Designing a minibinder for an ABC transporter ATPase component

An exposed phenylalanine marks this helical site on a bacterial ABC transporter ATPase component, with leucines, a tryptophan and several glutamates around it. All structures and outcomes here are computer predictions, and none is measured.

Target sequence: MGGYHDARGQQAQSLATKQSKVKSEADVAVTKAETVKRGSNKLSYNLQRELEGLPQRLEELEASLESLQAQVADASFFSQPHDHTQKVLADMAQAEQALEEAFERWEYLEALKNGA

Starting binder: SARRARMFEAMLRNPNAYIRYAQRVTMKAKSEELREAARRLYRILKAFRDDPEILELYRDEILDLMEKVMELAAQE

Computed backbone of the complex, before any changes:
Amino acid sequence: MGGYHDARGQQAQSLATKQSKVKSEADVAVTKAETVKRGSNKLSYNLQRELEGLPQRLEELEASLESLQAQVADASFFSQPHDHTQKVLADMAQAEQALEEAFERWEYLEALKNGA
Amino acid sequence: SARRARMFEAMLRNPNAYIRYAQRVTMKAKSEELREAARRLYRILKAFRDDPEILELYRDEILDLMEKVMELAAQE
């Protein structure tokens, strides 16, 4: 599926408009994340426990993602039953999303703890 | 330069690998300068990993961040 970037046939004019709008949204997203830096120097008990657990959770998610990626990279992967290949691909997408969410949560809690 | 162009093309072929790299550096960085560079790189790539045209608009910043991250990480 990687060869179908822009397969939808976007117009050249639409491309220029899309680039300007999306770049503006990216700058907003980066700025919003930076404002978290002004958080409290002290975490509640529950937040501190969550923060302490996130590194291990991230390691587990990374290991799971690596295992799933290795399965997909195997030369015989797409020879396996469709139900299995579909589950592995779905699990991989879910692991990638969970990894990004856990990392951003860790980053938010670390910023809150350190207060800037 | 040809090195920077090759580096950017490698990123375009697999942006997720660079997102994961930036994530790992952000978590392990000992200096705030390294952490901030890696965090910015992570956010730009995550926001636009499916939009190579947009990544091209950020080309110089992405390359500067990638070089800064690699240089600072090697010093730790």

Each trial edits the best design so far, and an edit carries forward only where stated.

1. Q: Binder Arg20, in helix 2, rests against target Leu65, while Lys46, in helix 3, touches target Glu100 and salt-bridges Glu104. What do R20H and K46G do?
A: Predicted binding is reduced. His20 meets target Glu96, Leu99 and Glu100, hydrogen-bonding to the last, but Gly46 holds nothing. Losing two positive charges beside an acidic surface may explain it.

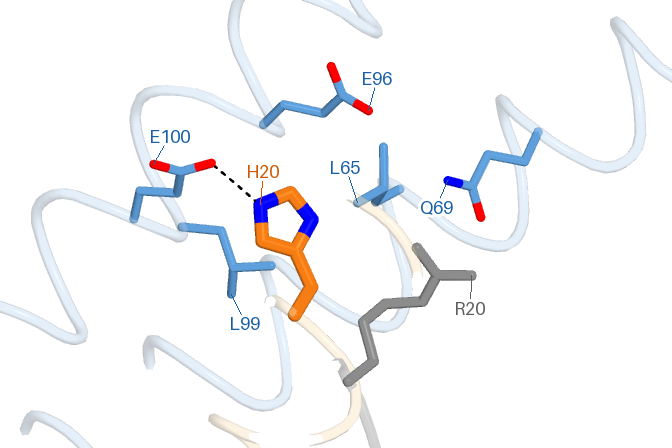
R20H near target Leu65, Glu96, Leu99 and Glu100, with the old side chain gray, the new one orange and target residues blue. Each close-up shows one of several predicted models, with close polar atoms joined by dashes; only those that persist from model to model count as bonds in the text.

2. Q: In binder helix 3, Glu36 has no lasting target contact and Arg39 salt-bridges target Glu107. How do E36K and R39Y fare?
A: The pair is predicted to be very damaging. No reliable pose emerges. Tyrosine cannot replace the ion pair, a plausible cause, though neither edit is tried alone.

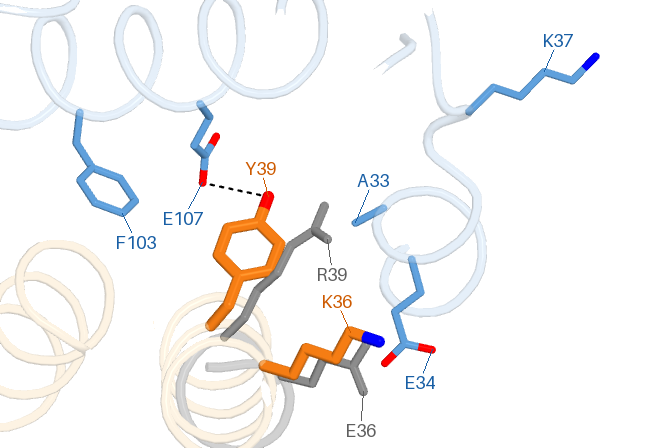
R39Y and E36K with target Lys37, Phe103 and Glu107.

3. Q: Binder Leu57, in helix 4, leans on target Lys23. What follows from L57E?
A: Predicted affinity increases, and L57E is kept. The binder shifts, Glu57 finds no stable partner, and contacts with target Ala33 and Asp27 disappear. The contacts do not explain the gain.

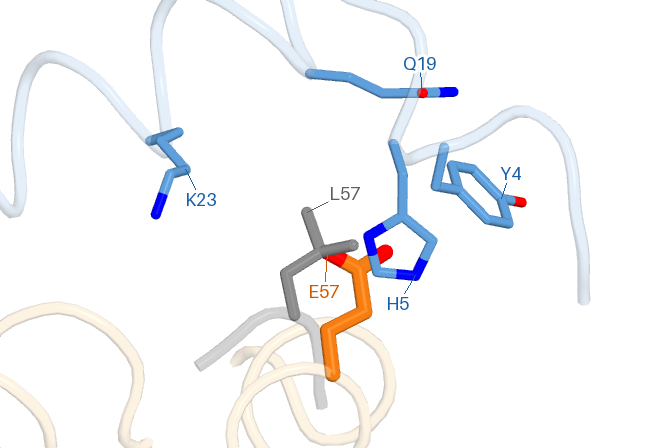
L57E with target Tyr4, His5, Gln19 and Lys23.

4. Q: Binder Arg49, in a loop, salt-bridges target Glu100, and Tyr58, in helix 4, now hydrogen-bonds to target Lys23. What about R49L with Y58F?
A: This is expected to be a much weaker binder. Both positions lose contact, and binder Lys46 switches from target Glu104 to Glu100 as the pose moves. Either missing polar link could be responsible.

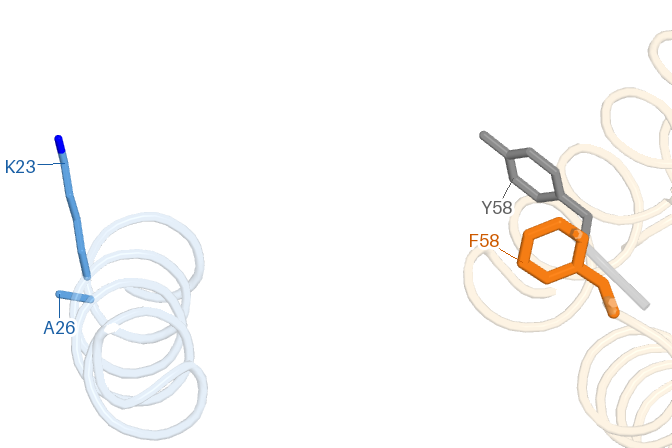
Y58F with target Lys23 and Ala26.

5. Q: Binder Glu9, in helix 1, and Ile54, in helix 4, make no consistent target contact. What do E9R and I54V do?
A: Predicted binding is essentially unchanged. The pose shifts and binder Gln23 gains a hydrogen bond to target Glu62, but both edited positions stay uninvolved, which probably explains the indifference.

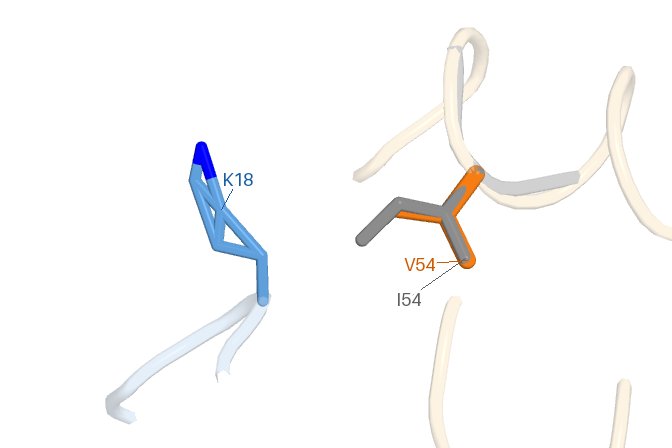
I54V with target Lys18.

6. Q: Binder Arg24, in helix 2, lies against target Glu62. How does R24F fare?
A: Predicted affinity decreases sharply. The model cannot place the binder with confidence. A bulky, uncharged ring is probably a poor neighbor for the carboxylate.

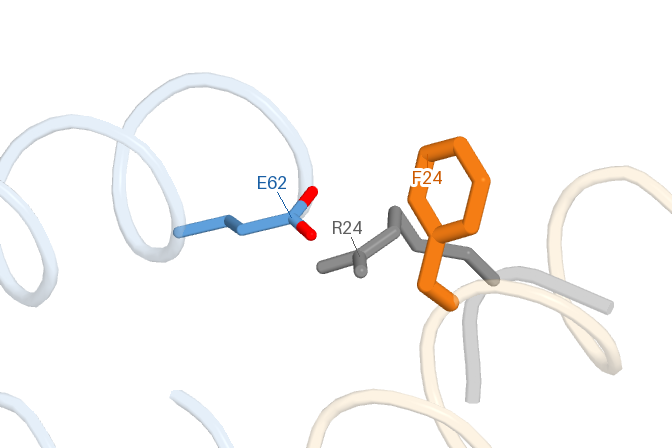
R24F with target Glu62.

7. Q: Binder Gln23, in helix 2, touches target Phe103, and Tyr58 hydrogen-bonds to target Lys23. What follows from Q23L and Y58I?
A: The combination is computed to be strongly unfavorable. The binder adopts a different pose, with Leu23 against target Leu58, Glu62 and Phe103 and Ile58 out of contact. The lost hydrogen bond may matter, but the edits cannot be separated.

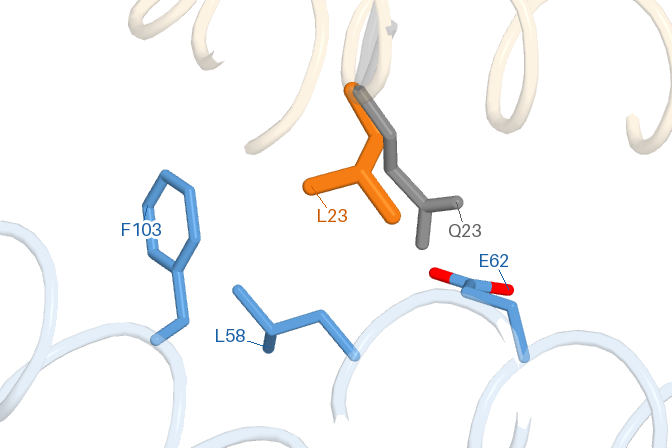
Q23L with target Leu58, Glu62 and Phe103.

8. Q: Binder Thr26, in helix 2, sits against target Phe103. What does T26I do?
A: It is predicted to be tolerated, without gain. Ile26 still touches Phe103 in a shifted pose, suggesting that either branched side chain can serve.

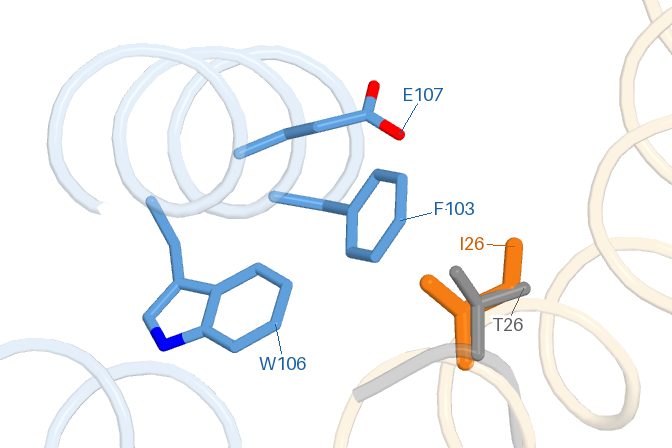
T26I with target Phe103, Trp106 and Glu107.

9. Q: Binder Tyr42, in helix 3, touches target Phe103 and Glu104, hydrogen-bonding to the latter. How does Y42R fare?
A: Predicted binding is improved, and Y42R carries forward. Arg42 keeps both neighbors and turns the hydrogen bond into a salt bridge. Arginine likely suits this spot because its long chain can lie against the ring while its charge meets the acid.

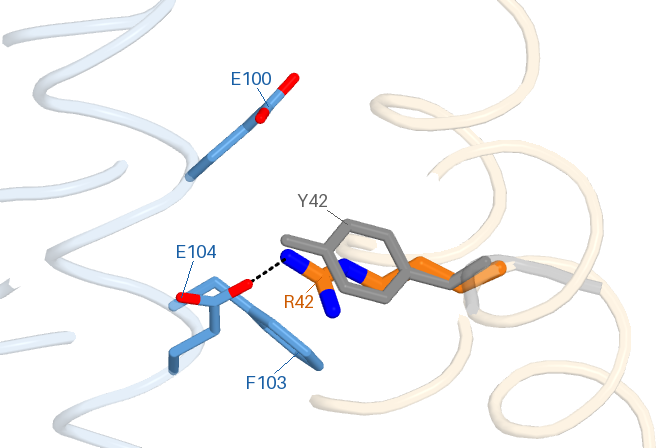
Y42R with target Glu100, Phe103 and Glu104.

10. Q: Binder Arg20 now touches target Leu65 and Leu99 and salt-bridges Glu96, while Arg49 pairs with target Glu100. What about R20Y with R49A?
A: Predicted affinity decreases steeply. Tyr20 keeps the leucine contacts, but both salt bridges vanish, and binder Lys46 trades target Glu104 for Glu100. Nonpolar packing apparently cannot make up for the missing charges.

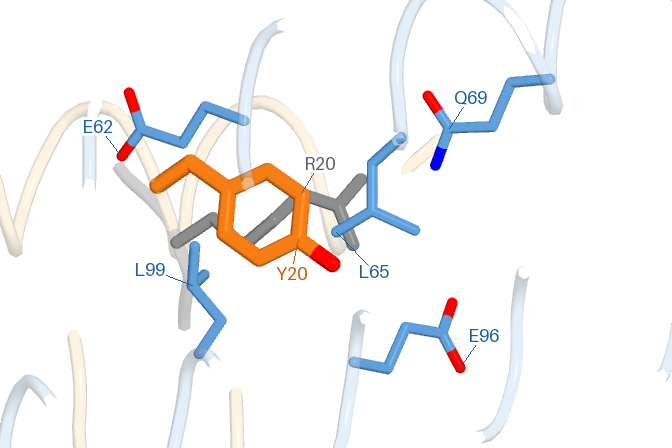
R20Y with target Leu65, Glu96 and Leu99.

11. Q: Binder Arg42 touches target Phe103 and salt-bridges Glu104, and Arg49 bridges to target Glu100. What do R42Q and R49N do?
A: A far weaker binder is expected. No dependable pose is found, perhaps because neutral amides can replace neither ion pair.

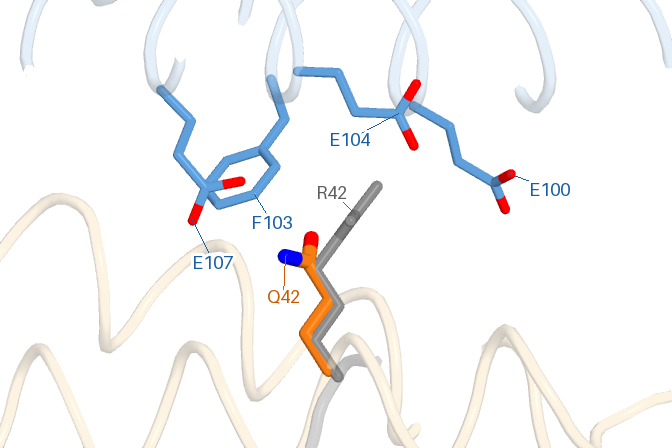
R42Q with target Glu100, Phe103, Glu104 and Glu107.

12. Q: Binder Tyr21, in helix 2, and Phe48, in helix 3, have no persistent target contact at this stage. What follows from Y21F and F48E?
A: The pair is predicted to be advantageous, and both edits are kept. The pose shifts, yet neither new residue engages the target. The contacts offer no explanation, and neither edit can claim the credit alone.

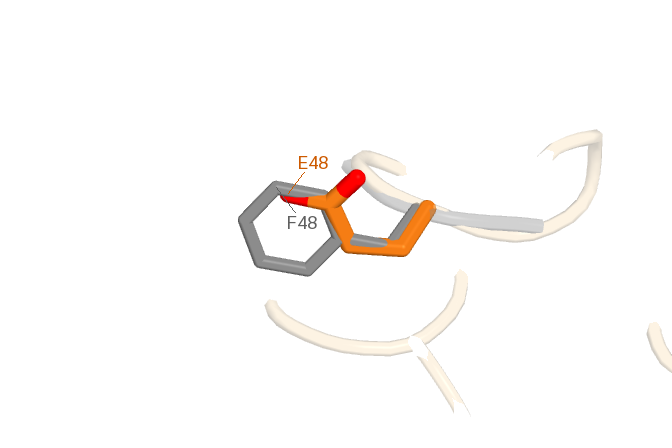
F48E, with no target residue close enough to be drawn.

13. Q: Binder Met27, in helix 2, nestles among target Pro55, Leu58, Phe103 and Trp106. How does M27I fare?
A: Predicted binding is greatly reduced. In a shifted pose, Ile27 keeps the aromatic neighbors but loses Pro55 and Leu58. Methionine's longer, flexible chain probably spans this hydrophobic patch better.

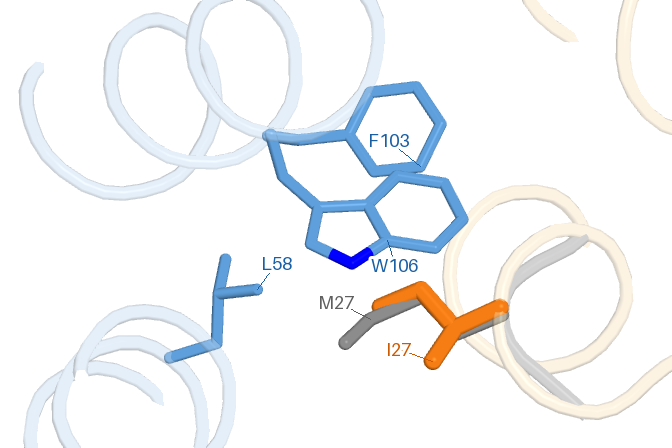
M27I with target Leu58, Phe103 and Trp106.

14. Q: Binder Gln23 and Arg42 both touch target Phe103, and Arg42 salt-bridges target Glu104. What about Q23M with R42F?
A: The combination is computed to be unfavorable. Met23 adds contacts with target Leu99 and Glu100, and Phe42 still touches Phe103 and Glu104. The missing salt bridge may outweigh the extra packing.

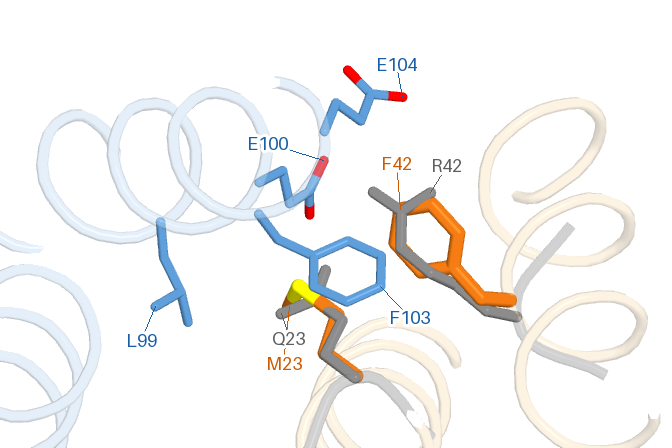
R42F and Q23M with target Leu99, Glu100, Phe103 and Glu104.

15. Q: Binder Arg49 reaches from its loop to salt-bridge target Glu100. What does R49H do?
A: It is predicted to be severely damaging. His49 loses contact and the pose shifts, with binder Arg42 pairing with target Glu100 and binder Lys46 with target Glu96. Histidine, shorter and mostly neutral, seems unable to anchor this position, and this single edit suggests that losing Arg49 also contributed in trials 4, 10 and 11.

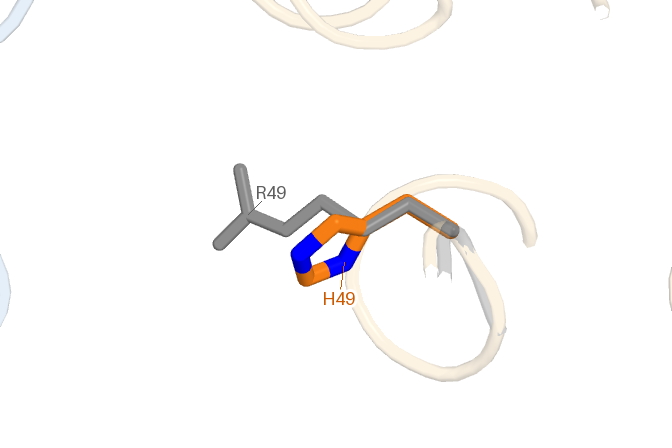
R49H, with no target residue close enough to be drawn.

16. Q: Binder Gln23 rests on target Phe103. What follows from Q23I?
A: Predicted affinity stays about level. Ile23 keeps the same contact, so the glutamine's amide appears dispensable.

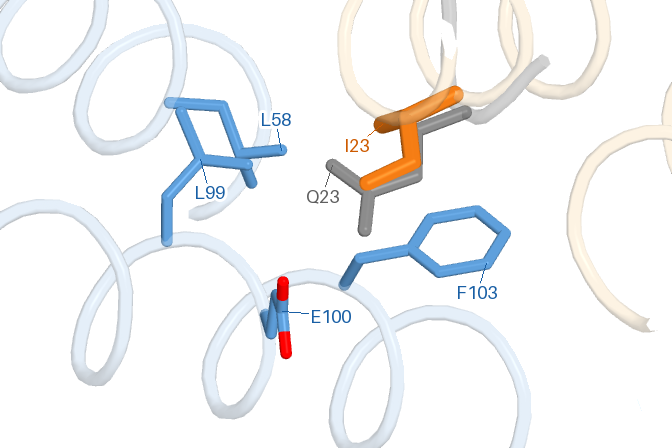
Q23I with target Leu58, Leu99, Glu100 and Phe103.

17. Q: Binder Thr26 and Arg42 both contact target Phe103, with Arg42 also salt-bridging target Glu104. How do T26I and R42Y fare?
A: Predicted binding is reduced. Both new residues touch Phe103 and binder Arg43 gains a salt bridge to target Glu107, but Tyr42 offers Glu104 a hydrogen bond in place of an ion pair. Since T26I alone was tolerated earlier, reversing Y42R is the likelier cause.

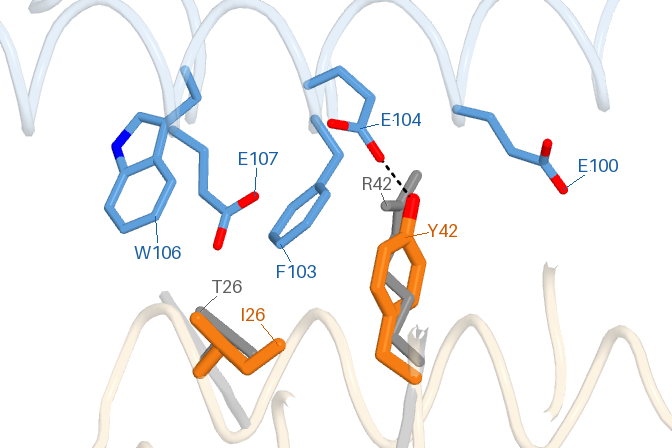
R42Y and T26I with target Phe103, Glu104 and Glu107.

18. Q: Binder Lys46 lies against target Glu100 and salt-bridges Glu104. What does K46H do?
A: A weaker binder is expected. As the pose moves, His46 hydrogen-bonds to Glu100 but lets go of Glu104. Histidine probably lacks the necessary reach and charge.

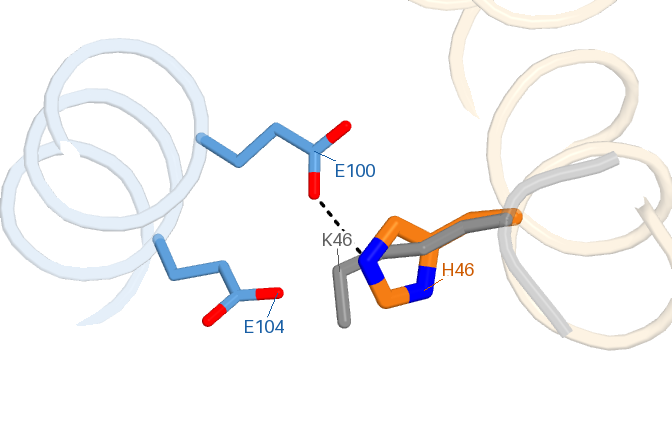
K46H with target Glu100 and Glu104.

19. Q: Binder Arg20 touches target Leu65 and Leu99 and salt-bridges Glu96. What follows from R20K?
A: Predicted affinity decreases greatly. Lys20 turns toward target Glu62 and salt-bridges Glu66, the pose shifts, and binder Arg42 loses target Glu104. Charge alone seems insufficient: arginine's length and flat tip may let it hold the leucines and Glu96 together.

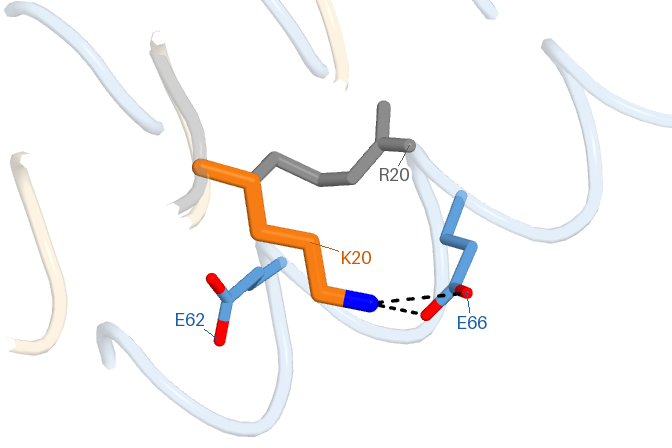
R20K with target Glu62 and Glu66.

The best design overall comes from trial 12 and carries Y21F, Y42R, F48E and L57E. Its interface is modelled with confidence, and it is expected to be a much stronger binder than the starting design.

Final binder: SARRARMFEAMLRNPNAYIRFAQRVTMKAKSEELREAARRLRRILKAERDDPEILEEYRDEILDLMEKVMELAAQE

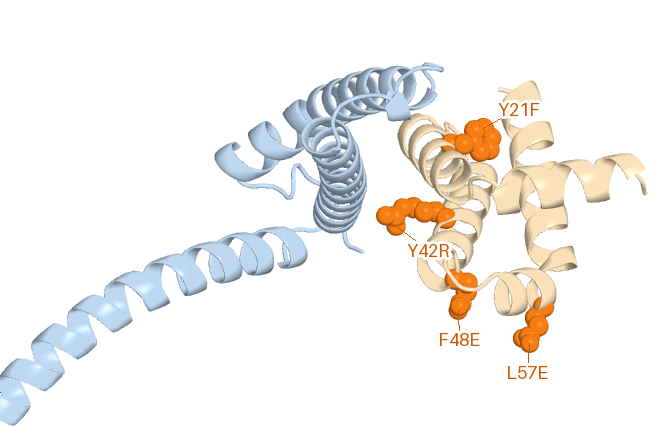
The final complex, with the target pale blue, the binder pale orange and side chains that differ from the start shown as orange spheres.

For this target, the predictions favor a hydrophobic center ringed by long, positive side chains. At the center, binder Met27 spans target Pro55, Leu58, Phe103 and Trp106. Binder positions 23 and 26 also touch Phe103, and each accepts isoleucine without predicted gain.

Around them, the favored binder-to-target pairs are Arg20 with Glu96, Arg24 with Glu62, Arg42 and Lys46 with Glu104, and Arg49 with Glu100. Binder Arg39 likewise pairs with target Glu107, though it is only edited alongside another residue. Arginine looks especially suitable at binder positions 20 and 42, where it also lies against nonpolar target side chains.

The predictions argue against replacing these charges with aromatic or short neutral residues, substituting lysine at binder position 20, or putting isoleucine at 27. They favor keeping L57E and the Y21F and F48E pair, although no direct contact accounts for their benefit.